The binder covered a largely aromatic surface on a ribonuclease A-domain protein from Durocryptodira, spanning two tryptophan-bearing helices, the loop between them and part of the N-terminal segment.

Target sequence: MGGCFHVNFNLASTGNNRSGDMLAWTAAQRVTRFDPMMDMALASGHSCYPKFEQFLWEHWDYPKTQFPNPNTYCDWMMWNLGLYGKPNHIFIHEPIQKIIDVCHGGGIPRGNGWYESIQFFNITKCTFNFTLGHYTSSGMSVIIVIRCKYGLPVAIQE

Starting minibinder, 63 residues: DDEEFARILGVDDDDEEELLALIRQERRRRRRRILAVLREVQQDASQSQNQGGQRRSRRRRRR

Modelled complex:
């Protein structure tokens, strides 16, 4: 796959322009029933940062999405993302640049590519309650620990 | 199965089509935002790799 470039730690200083719309092909995939093999074949490009893309899909929600019943936030998010049933999960409600900055000057290295943030981050922790049969949510402001690869977030310590 | 989710939320059969539309709309919106971020990151990395040897002044924007 040609044309991919590795991101370095200086990328956060150049991320001040965020514009553009997502490709319509992703919406068409959702409408025509999702098929992972067909989704790969219908993608017109490739992901140069597949783990960063997965991190965004699974953990980034800013501004926090508002659903009709806010008590069902975690049920909506976990269902929409294909994660329903996972026991614990975290969503981060911060601009993406603030999260990327943890991989650079905004985080303290903890080894093996993990960084502890210097700033507090607004998050929601989703916990599946087997007695209730659905998720409960807990909003909090905490120090996060994320893993970075090629200067981009790829995982969060839960 | 999105119909199972309607049951989890306790949504009436009469409202199920509206629920499914909201689910699809939110998935579409979220994918658009994520692809925009990925595009910006790829473009920034590509411009950095193209060399040229010239330092561009930081682009100024009204804040």
């Amino acid at each position: 796959m040609g044309g991919c470039f590795h991101v370095n730690f200086n990328l956060a200083s150049t991320g001040n322009n965020r514009s553009g719309d997502m490709l319509a092909w992703t919406a068409a995939q959702r409408v025509t029933r999702f098929d992972p093999m067909m989704d790969m074949a219908l993608a017109s490009g490739h992901s140069c940062y597949p783990k960063f893309e997965q991190f965004l899909w699974e953990h980034w929600d800013y501004p926090k999405t508002q659903f009709p019943n806010p008590n069902t936030y975690c049920d909506w998010m976990m269902w929409n993302l294909g994660l329903y049933g996972k026991p614990n999960h975290i969503f981060i409600h911060e601009p993406i640049q603030k999260i990327i900055d943890v991989c650079h000057g905004g985080g303290i290295p903890r080894g093996n590519g993990w960084y502890e943030s210097i700033q507090f981050f607004n998050i929601t922790k989703c916990t599946f309650n087997f007695t209730l049969g659905h998720y409960t949510s807990s909003g909090m402001s905490v120090i996060i620990v994320i893993r970075c690869k090629y200067g981009l977030p790829v995982a969060i310590q839960e | 199965d999105d119909e199972e989710f309607a049951r989890i939320l306790g949504v009436d059969d009469d409202d199920e089509e509206e629920l499914l539309a909201l689910i699809r709309q939110e998935r579409r919106r979220r994918r658009r935002r994520i692809l925009a971020v990925l595009r910006e990151v790829q473009q920034d990395a590509s411009q950095s790799q193209n060399q040229g040897g010239q330092r561009r002044s930081r682009r100024r924007r009204r804040r």

The binder's short first helix sat against target Trp76 and Trp79. Its long second helix ran past target Trp57, Trp60 and Leu56 toward Phe52 and Tyr49, and was followed by an arginine-rich tail. All structures and binding changes here were computed by structure prediction, not measured.

## Variant 1: Q47S+R58Y

Predicted engagement of the target intensified with Q47S+R58Y. Neither tail position held a steady contact before or after, so local contacts did not explain the gain. The binder shifted, bringing its Phe5, Ala6 and Leu9 against target Tyr84, Trp76 and Asp75, respectively. Both mutations were carried forward.

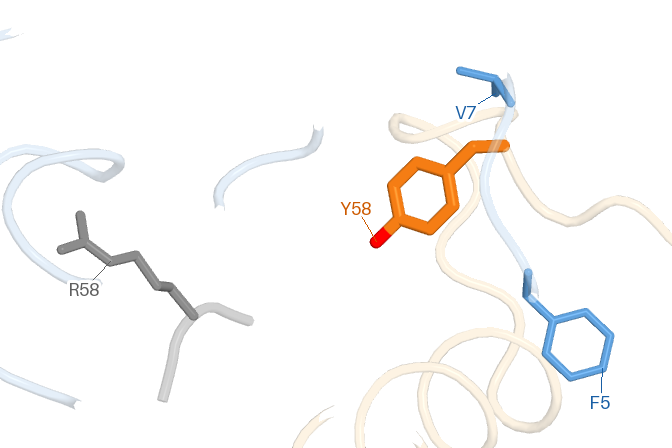
R58Y near target Phe5 and Val7, with the old binder laid onto the new pose (old side chain gray, new orange, target residues blue). In every panel, a dashed line is a polar contact in that particular model; a bond that most other predictions lack is treated as absent in the text.

## Variant 2: D2F+L9S+I23F+I34Y

One would expect D2F+L9S+I23F+I34Y to bind far more weakly than the best design so far. No reliable pose emerged. Binder Asp2 had hydrogen-bonded to target Trp79, binder Leu9 and Ile23 had covered target Trp76, and binder Ile34 had fitted against target Leu56, Trp57 and Trp60. Lost packing or crowding by the new rings could have been responsible.

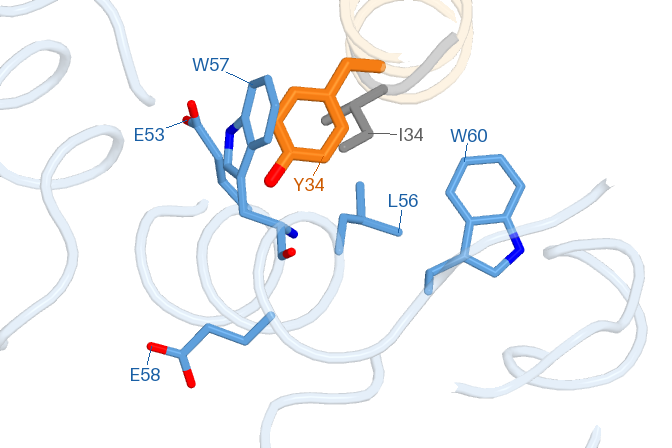
I34Y laid onto the earlier pose, beside target Leu56, Trp57 and Trp60.

## Variant 3: F5Y+R33N+L38A+S46E

Judged against the best design so far, F5Y+R33N+L38A+S46E conferred greatly diminished predicted binding. Binder Tyr5 kept target Trp76 and Trp79 but lost Asp75 and Tyr84. The shorter Asn33 gave up arginine's packing and its hydrogen bond to the target Tyr62 backbone, while Ala38 no longer reached target Phe52 or Leu56. Binder Glu46 only grazed target Gly3.

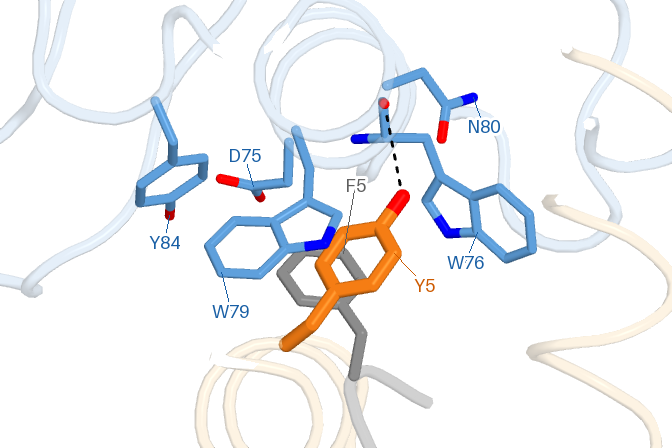
F5Y among target Asp75, Trp76, Trp79 and Tyr84.

## Variant 4: A6K+E26L+R33F+Q49H

Modelled engagement waned sharply with A6K+E26L+R33F+Q49H. Binder Lys6 lost alanine's contact with target Trp76. The new Phe33 still lay against target Trp60 and Pro63, but its ring could not replace arginine's hydrogen bond to the target Tyr62 backbone. These losses may have outweighed the added packing of binder Leu26 on target Met77 and Asn80. Binder position 49 stayed free.

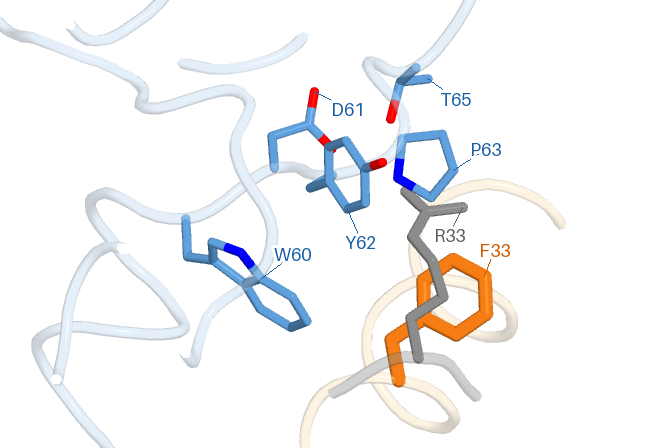
R33F beside target Trp60, Tyr62 and Pro63.

## Variant 5: D2G+R33Y+I34K+R60Y

D2G+R33Y+I34K+R60Y was expected to bind much more weakly than the best design so far. The binder could not be placed with confidence. The mutations removed side chains that had hydrogen-bonded to target Trp79 and Tyr62, and put a charge where binder Ile34 had met a hydrophobic patch, plausibly a costly burial. Binder Arg60 had held no steady contact.

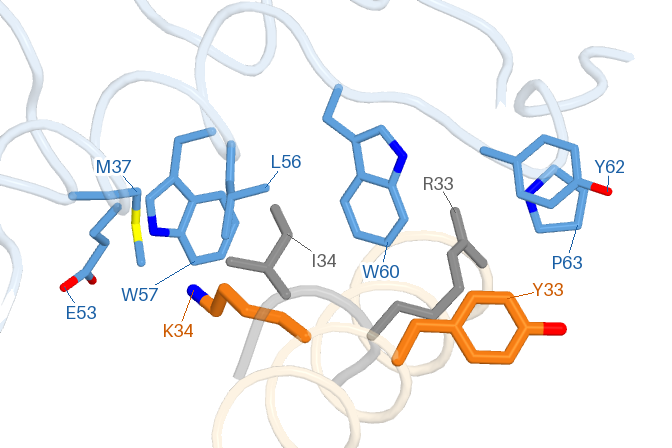
I34K+R33Y laid onto the earlier pose, near target Leu56, Trp57, Trp60 and Tyr62.

## Variant 6: V37Y+R63Y

Relative to the best design so far, V37Y+R63Y greatly reduced predicted binding. Binder Val37 had nestled among target Phe52, Leu56, Trp60 and Ile96, and of these tyrosine retained only Phe52 and Ile96. Since binder position 63 made no steady contact in either form, an oversized ring at 37 was the likelier cause.

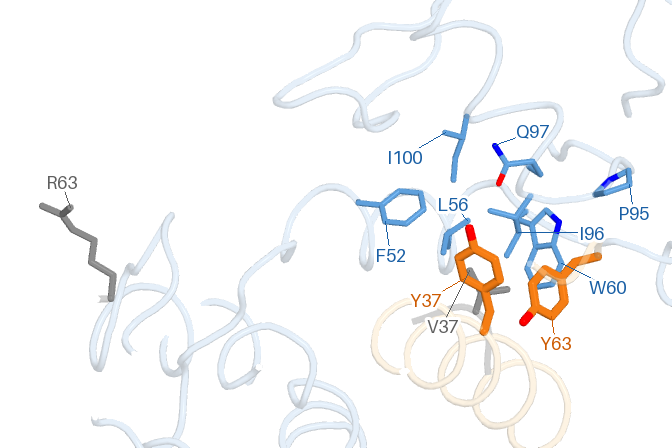
V37Y+R63Y with target Phe52, Leu56, Trp60 and Ile96.

## Variant 7: D1S+I8R+S46A+S48P

Computed engagement strengthened with D1S+I8R+S46A+S48P. Binder Ser1 brushed target Trp79 as aspartate had, and the other positions had no lasting contacts before or after. The pose shifted, but the contacts offered no explanation. All four mutations were kept.

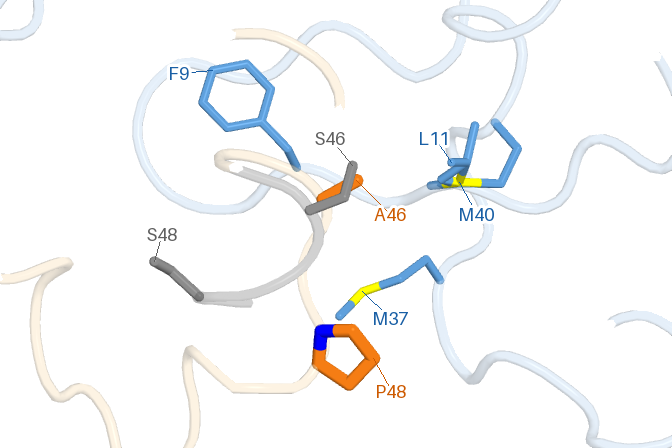
S46A+S48P near target Phe9, Leu11, Met37 and Met40, with the old binder laid onto the new pose.

## Variant 8: Q49P+R55V

One would expect Q49P+R55V to bind about as tightly as the best design so far. Both tail positions remained without a steady partner, and a new contact between binder Ala45 and target Tyr49 brought no evident benefit. The pair was not retained.

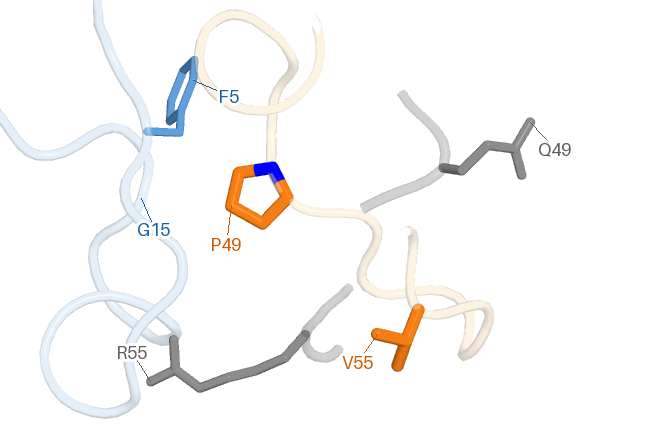
Q49P+R55V near target Phe5 and Gly15, with the old binder laid onto the new pose.

## Variant 9: L9K+L22I+R27Y+L38F

Judged against the best design so far, L9K+L22I+R27Y+L38F conferred diminished predicted binding. Binder Lys9 traded packing on target Trp76 for a salt bridge to Asp75 and a hydrogen bond to Tyr84, while binder Phe38 exchanged target Phe52 for Trp57. Binder Ile22 and Tyr27 added packing, but arginine's hydrogen bond to target Asn80 disappeared. The new contacts apparently did not repay those lost.

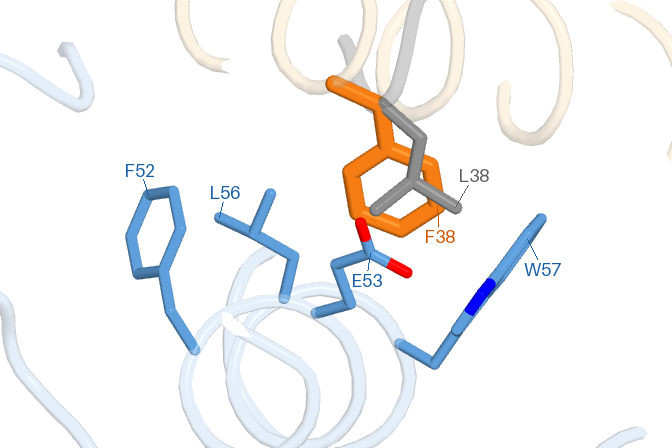
L38F among target Phe52, Glu53, Leu56 and Trp57.

## Variant 10: L9F+L20K+V37I+L38D

Predicted engagement fell steeply with L9F+L20K+V37I+L38D. Binder Phe9 and Ile37 preserved their predecessors' contacts, whereas binder Lys20 lost target Trp76. The new Asp38 abandoned target Phe52 and Leu56 and set a negative charge beside target Glu53, a likely but unisolated contributor.

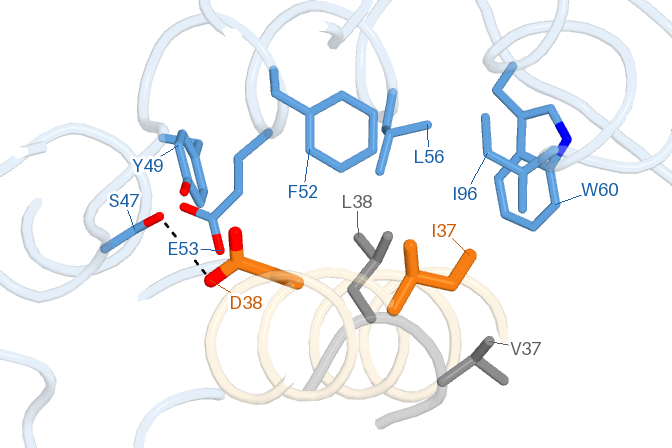
V37I+L38D near target Phe52, Glu53 and Leu56, with the old binder laid onto the new pose.

## Variant 11: F5Y+R30L+R31Q+A45V

F5Y+R30L+R31Q+A45V was expected to bind far less tightly than the best design so far. Its placement was uncertain. Binder Arg30 had hydrogen-bonded to the backbone of target Leu56, Trp57 and Trp60 and formed a salt bridge with Asp61, none of which a leucine side chain can do. Altered packing at binder positions 5 and 31 may also have mattered.

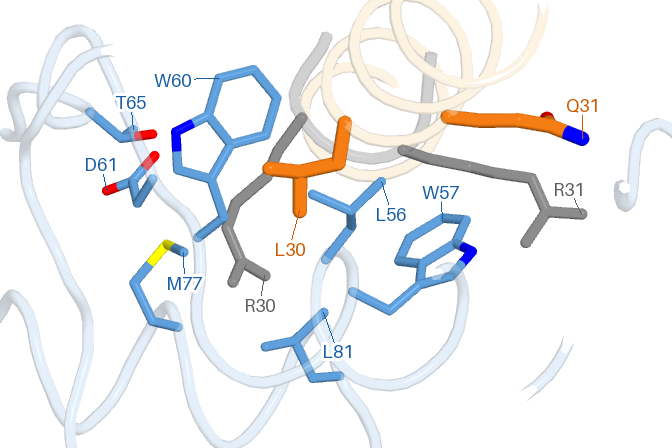
R30L+R31Q beside target Leu56, Trp57, Trp60 and Asp61.

## Variant 12: L9F+R30Q+L38K+Y58W

Against the best design so far, L9F+R30Q+L38K+Y58W gave much poorer modelled binding. Binder Gln30, shorter than arginine and neutral, merely rested on target Trp57. Binder Lys38 gained a salt bridge to target Glu53 but lost Phe52 and Leu56. Binder Phe9 left target Trp76, and binder Trp58 lacked the contacts with target Ile100 and His104 that tyrosine had by then acquired.

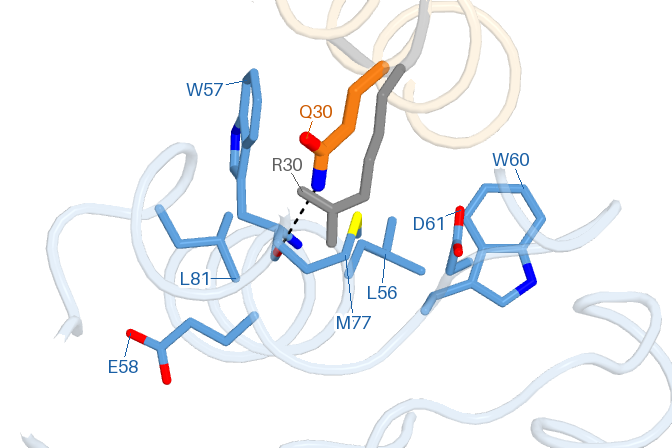
R30Q beside target Trp57, Trp60 and Asp61.

## Variant 13: A46V+Y58H

Predicted engagement persisted essentially unchanged with A46V+Y58H. Binder Val46 newly skimmed the target's N-terminal segment and Cys48, while binder His58 let go of target Ile100 and His104. Either that tail contact mattered little or small gains elsewhere offset it. Neither mutation was kept.

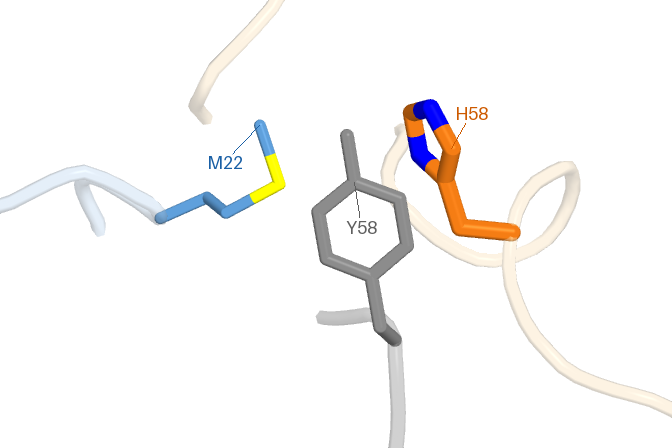
Y58H near target Met22, with the old binder laid onto the new pose.

## Variant 14: L20G+R31F+I34F+A46V

One would expect L20G+R31F+I34F+A46V to bind far more weakly than the best design so far. No dependable arrangement was found. Glycine removed the side chain that had touched target Trp76 and may have loosened the helix. Binder Arg31 and Ile34 had both leaned on target Trp57, where two phenyl rings perhaps could not fit.

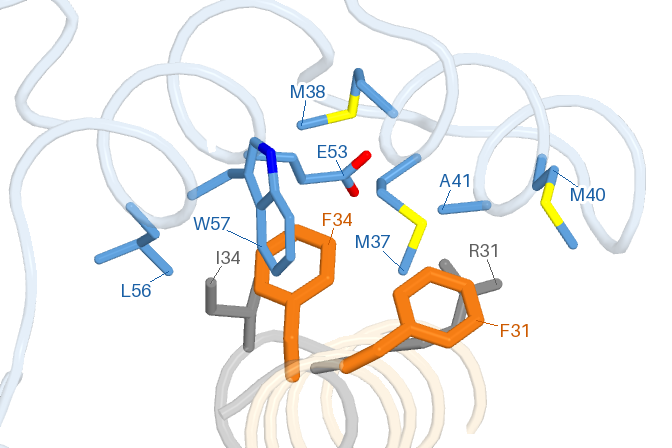
I34F+R31F with target Glu53, Leu56 and Trp57.

## Variant 15: I23L+E26D+R27H+Y58P

Compared with the best design so far, I23L+E26D+R27H+Y58P lowered predicted binding. Binder Leu23 kept target Phe67 and Trp76, and binder Asp26 added a hydrogen bond to target Thr65. The decline may instead have come from binder His27, which left target Asn80 for Trp57, although binder Pro58 also shed tyrosine's contacts.

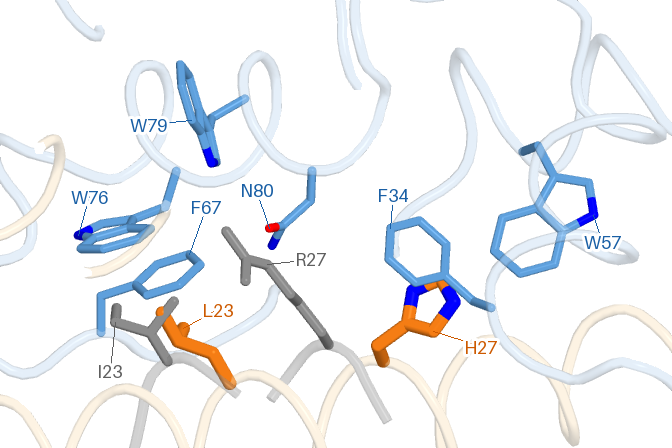
I23L+R27H among target Trp57, Phe67, Trp76 and Asn80.

## Variant 16: R27G+R30H+R33I+Q42D

Modelled engagement dropped markedly with R27G+R30H+R33I+Q42D. The arginines' polar links to target Asn80, Asp61 and the backbone all vanished, and the binder adopted a different pose. Its His30 and Ile33 packed around target Trp57, while its Gly27 and Asp42 had no steady partners. Those directional bonds had probably helped hold the helix in register.

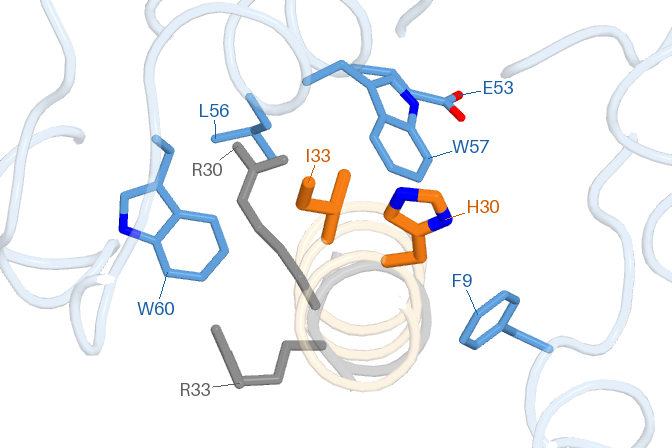
R30H+R33I near target Leu56, Trp57 and Trp60, with the old binder laid onto the new pose.

## Variant 17: L22R+E26L+D44L+Q49P

L22R+E26L+D44L+Q49P was expected to bind more tightly than the best design so far. Binder Arg22 settled against target Pro68, which leucine had only grazed, and binder Leu26 reached target Phe67 as well as Thr65. Farther along, binder Leu44 brushed target Val7, binder Pro49 lay on target Phe5, and binder Ala45 formed a backbone-to-backbone hydrogen bond with that same phenylalanine.

Extra nonpolar contact toward both ends of the long helix plausibly explained the gain. No single mutation could take credit, and E26L and Q49P had each appeared in a variant that did not improve. All four were carried forward.

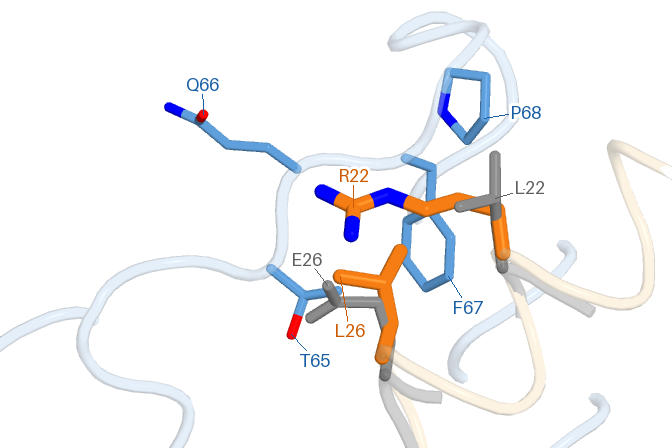
E26L+L22R beside target Thr65, Phe67 and Pro68.

## Variant 18: L9M+R30K

Judged against the best design so far, L9M+R30K conferred greatly diminished predicted binding. Binder Met9 kept leucine's contacts and added target Thr72. Binder Lys30 preserved the backbone hydrogen bonds but lost the salt bridge to target Asp61 and the packing on Met77. This suggested that arginine's broad guanidinium group could span partners that lysine could not, though L9M was not ruled out.

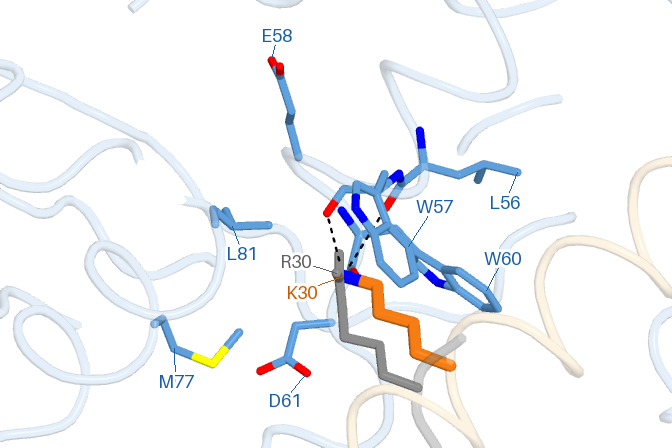
R30K among target Leu56, Trp57, Trp60, Asp61 and Met77.

## Variant 19: D2Y+R30F+L44V+R59K

Computed engagement waned severely with D2Y+R30F+L44V+R59K. Binder Phe30 lay against target Trp57, Asp61 and Met77 without arginine's polar bonds, and binder Tyr2 lost the hydrogen bond to target Trp79. Binder positions 44 and 59 ended without steady contacts. Filling arginine's space was apparently no substitute for its chemistry.

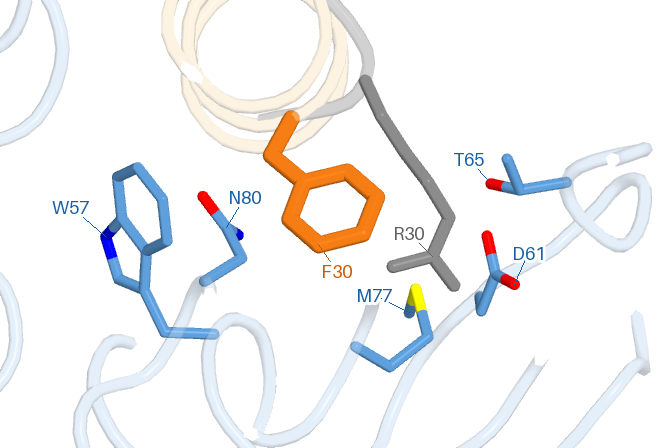
R30F near target Trp57, Asp61 and Met77, with the old binder laid onto the new pose.

## The design and its interface

The best design overall was variant 17, predicted to bind far better than the start and modelled with a confident interface. It carried D1S+I8R+L22R+E26L+D44L+S46A+Q47S+S48P+Q49P+R58Y.

Final sequence: SDEEFARRLGVDDDDEEELLARIRQLRRRRRRRILAVLREVQQLAASPPNQGGQRRSYRRRRR

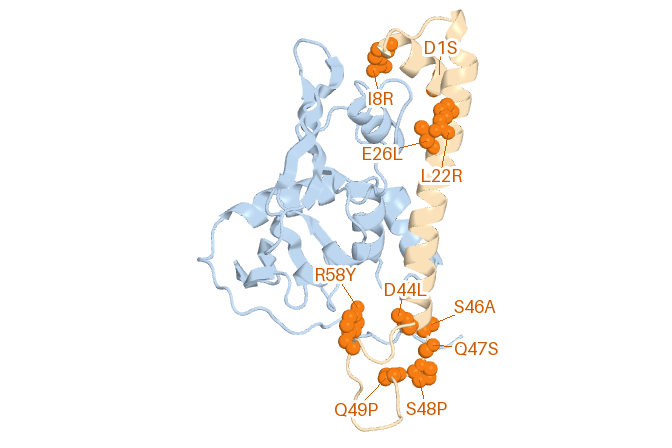
The final complex, with the target pale blue, the binder pale orange and side chains that differ from the start as orange spheres.

Because mutations always came in groups, the preferences at each position remained inferences. The predictions most consistently favored arginine at binder position 30, joining the target backbone to target Asp61; every variant that replaced it fared far worse. They also favored binder Arg27 at target Asn80 and binder Arg33 at the target Tyr62 backbone.

Beside this polar center, they favored aliphatic binder Ile34, Val37 and Leu38 over target Phe52, Leu56, Trp57 and Trp60. Around target Trp76 they favored binder Phe5, Ala6, Leu9, Leu20 and Ile23, with binder Asp2 bonded to target Trp79. The gains came at the edges, including added packing on target Phe67, Pro68 and Phe5, while the core was left intact. On the binder, the predictions argued against aromatic rings at 34 or 37, charges at 34 or 38, shrinking Leu38, and trading the central arginines' hydrogen bonds for packing alone.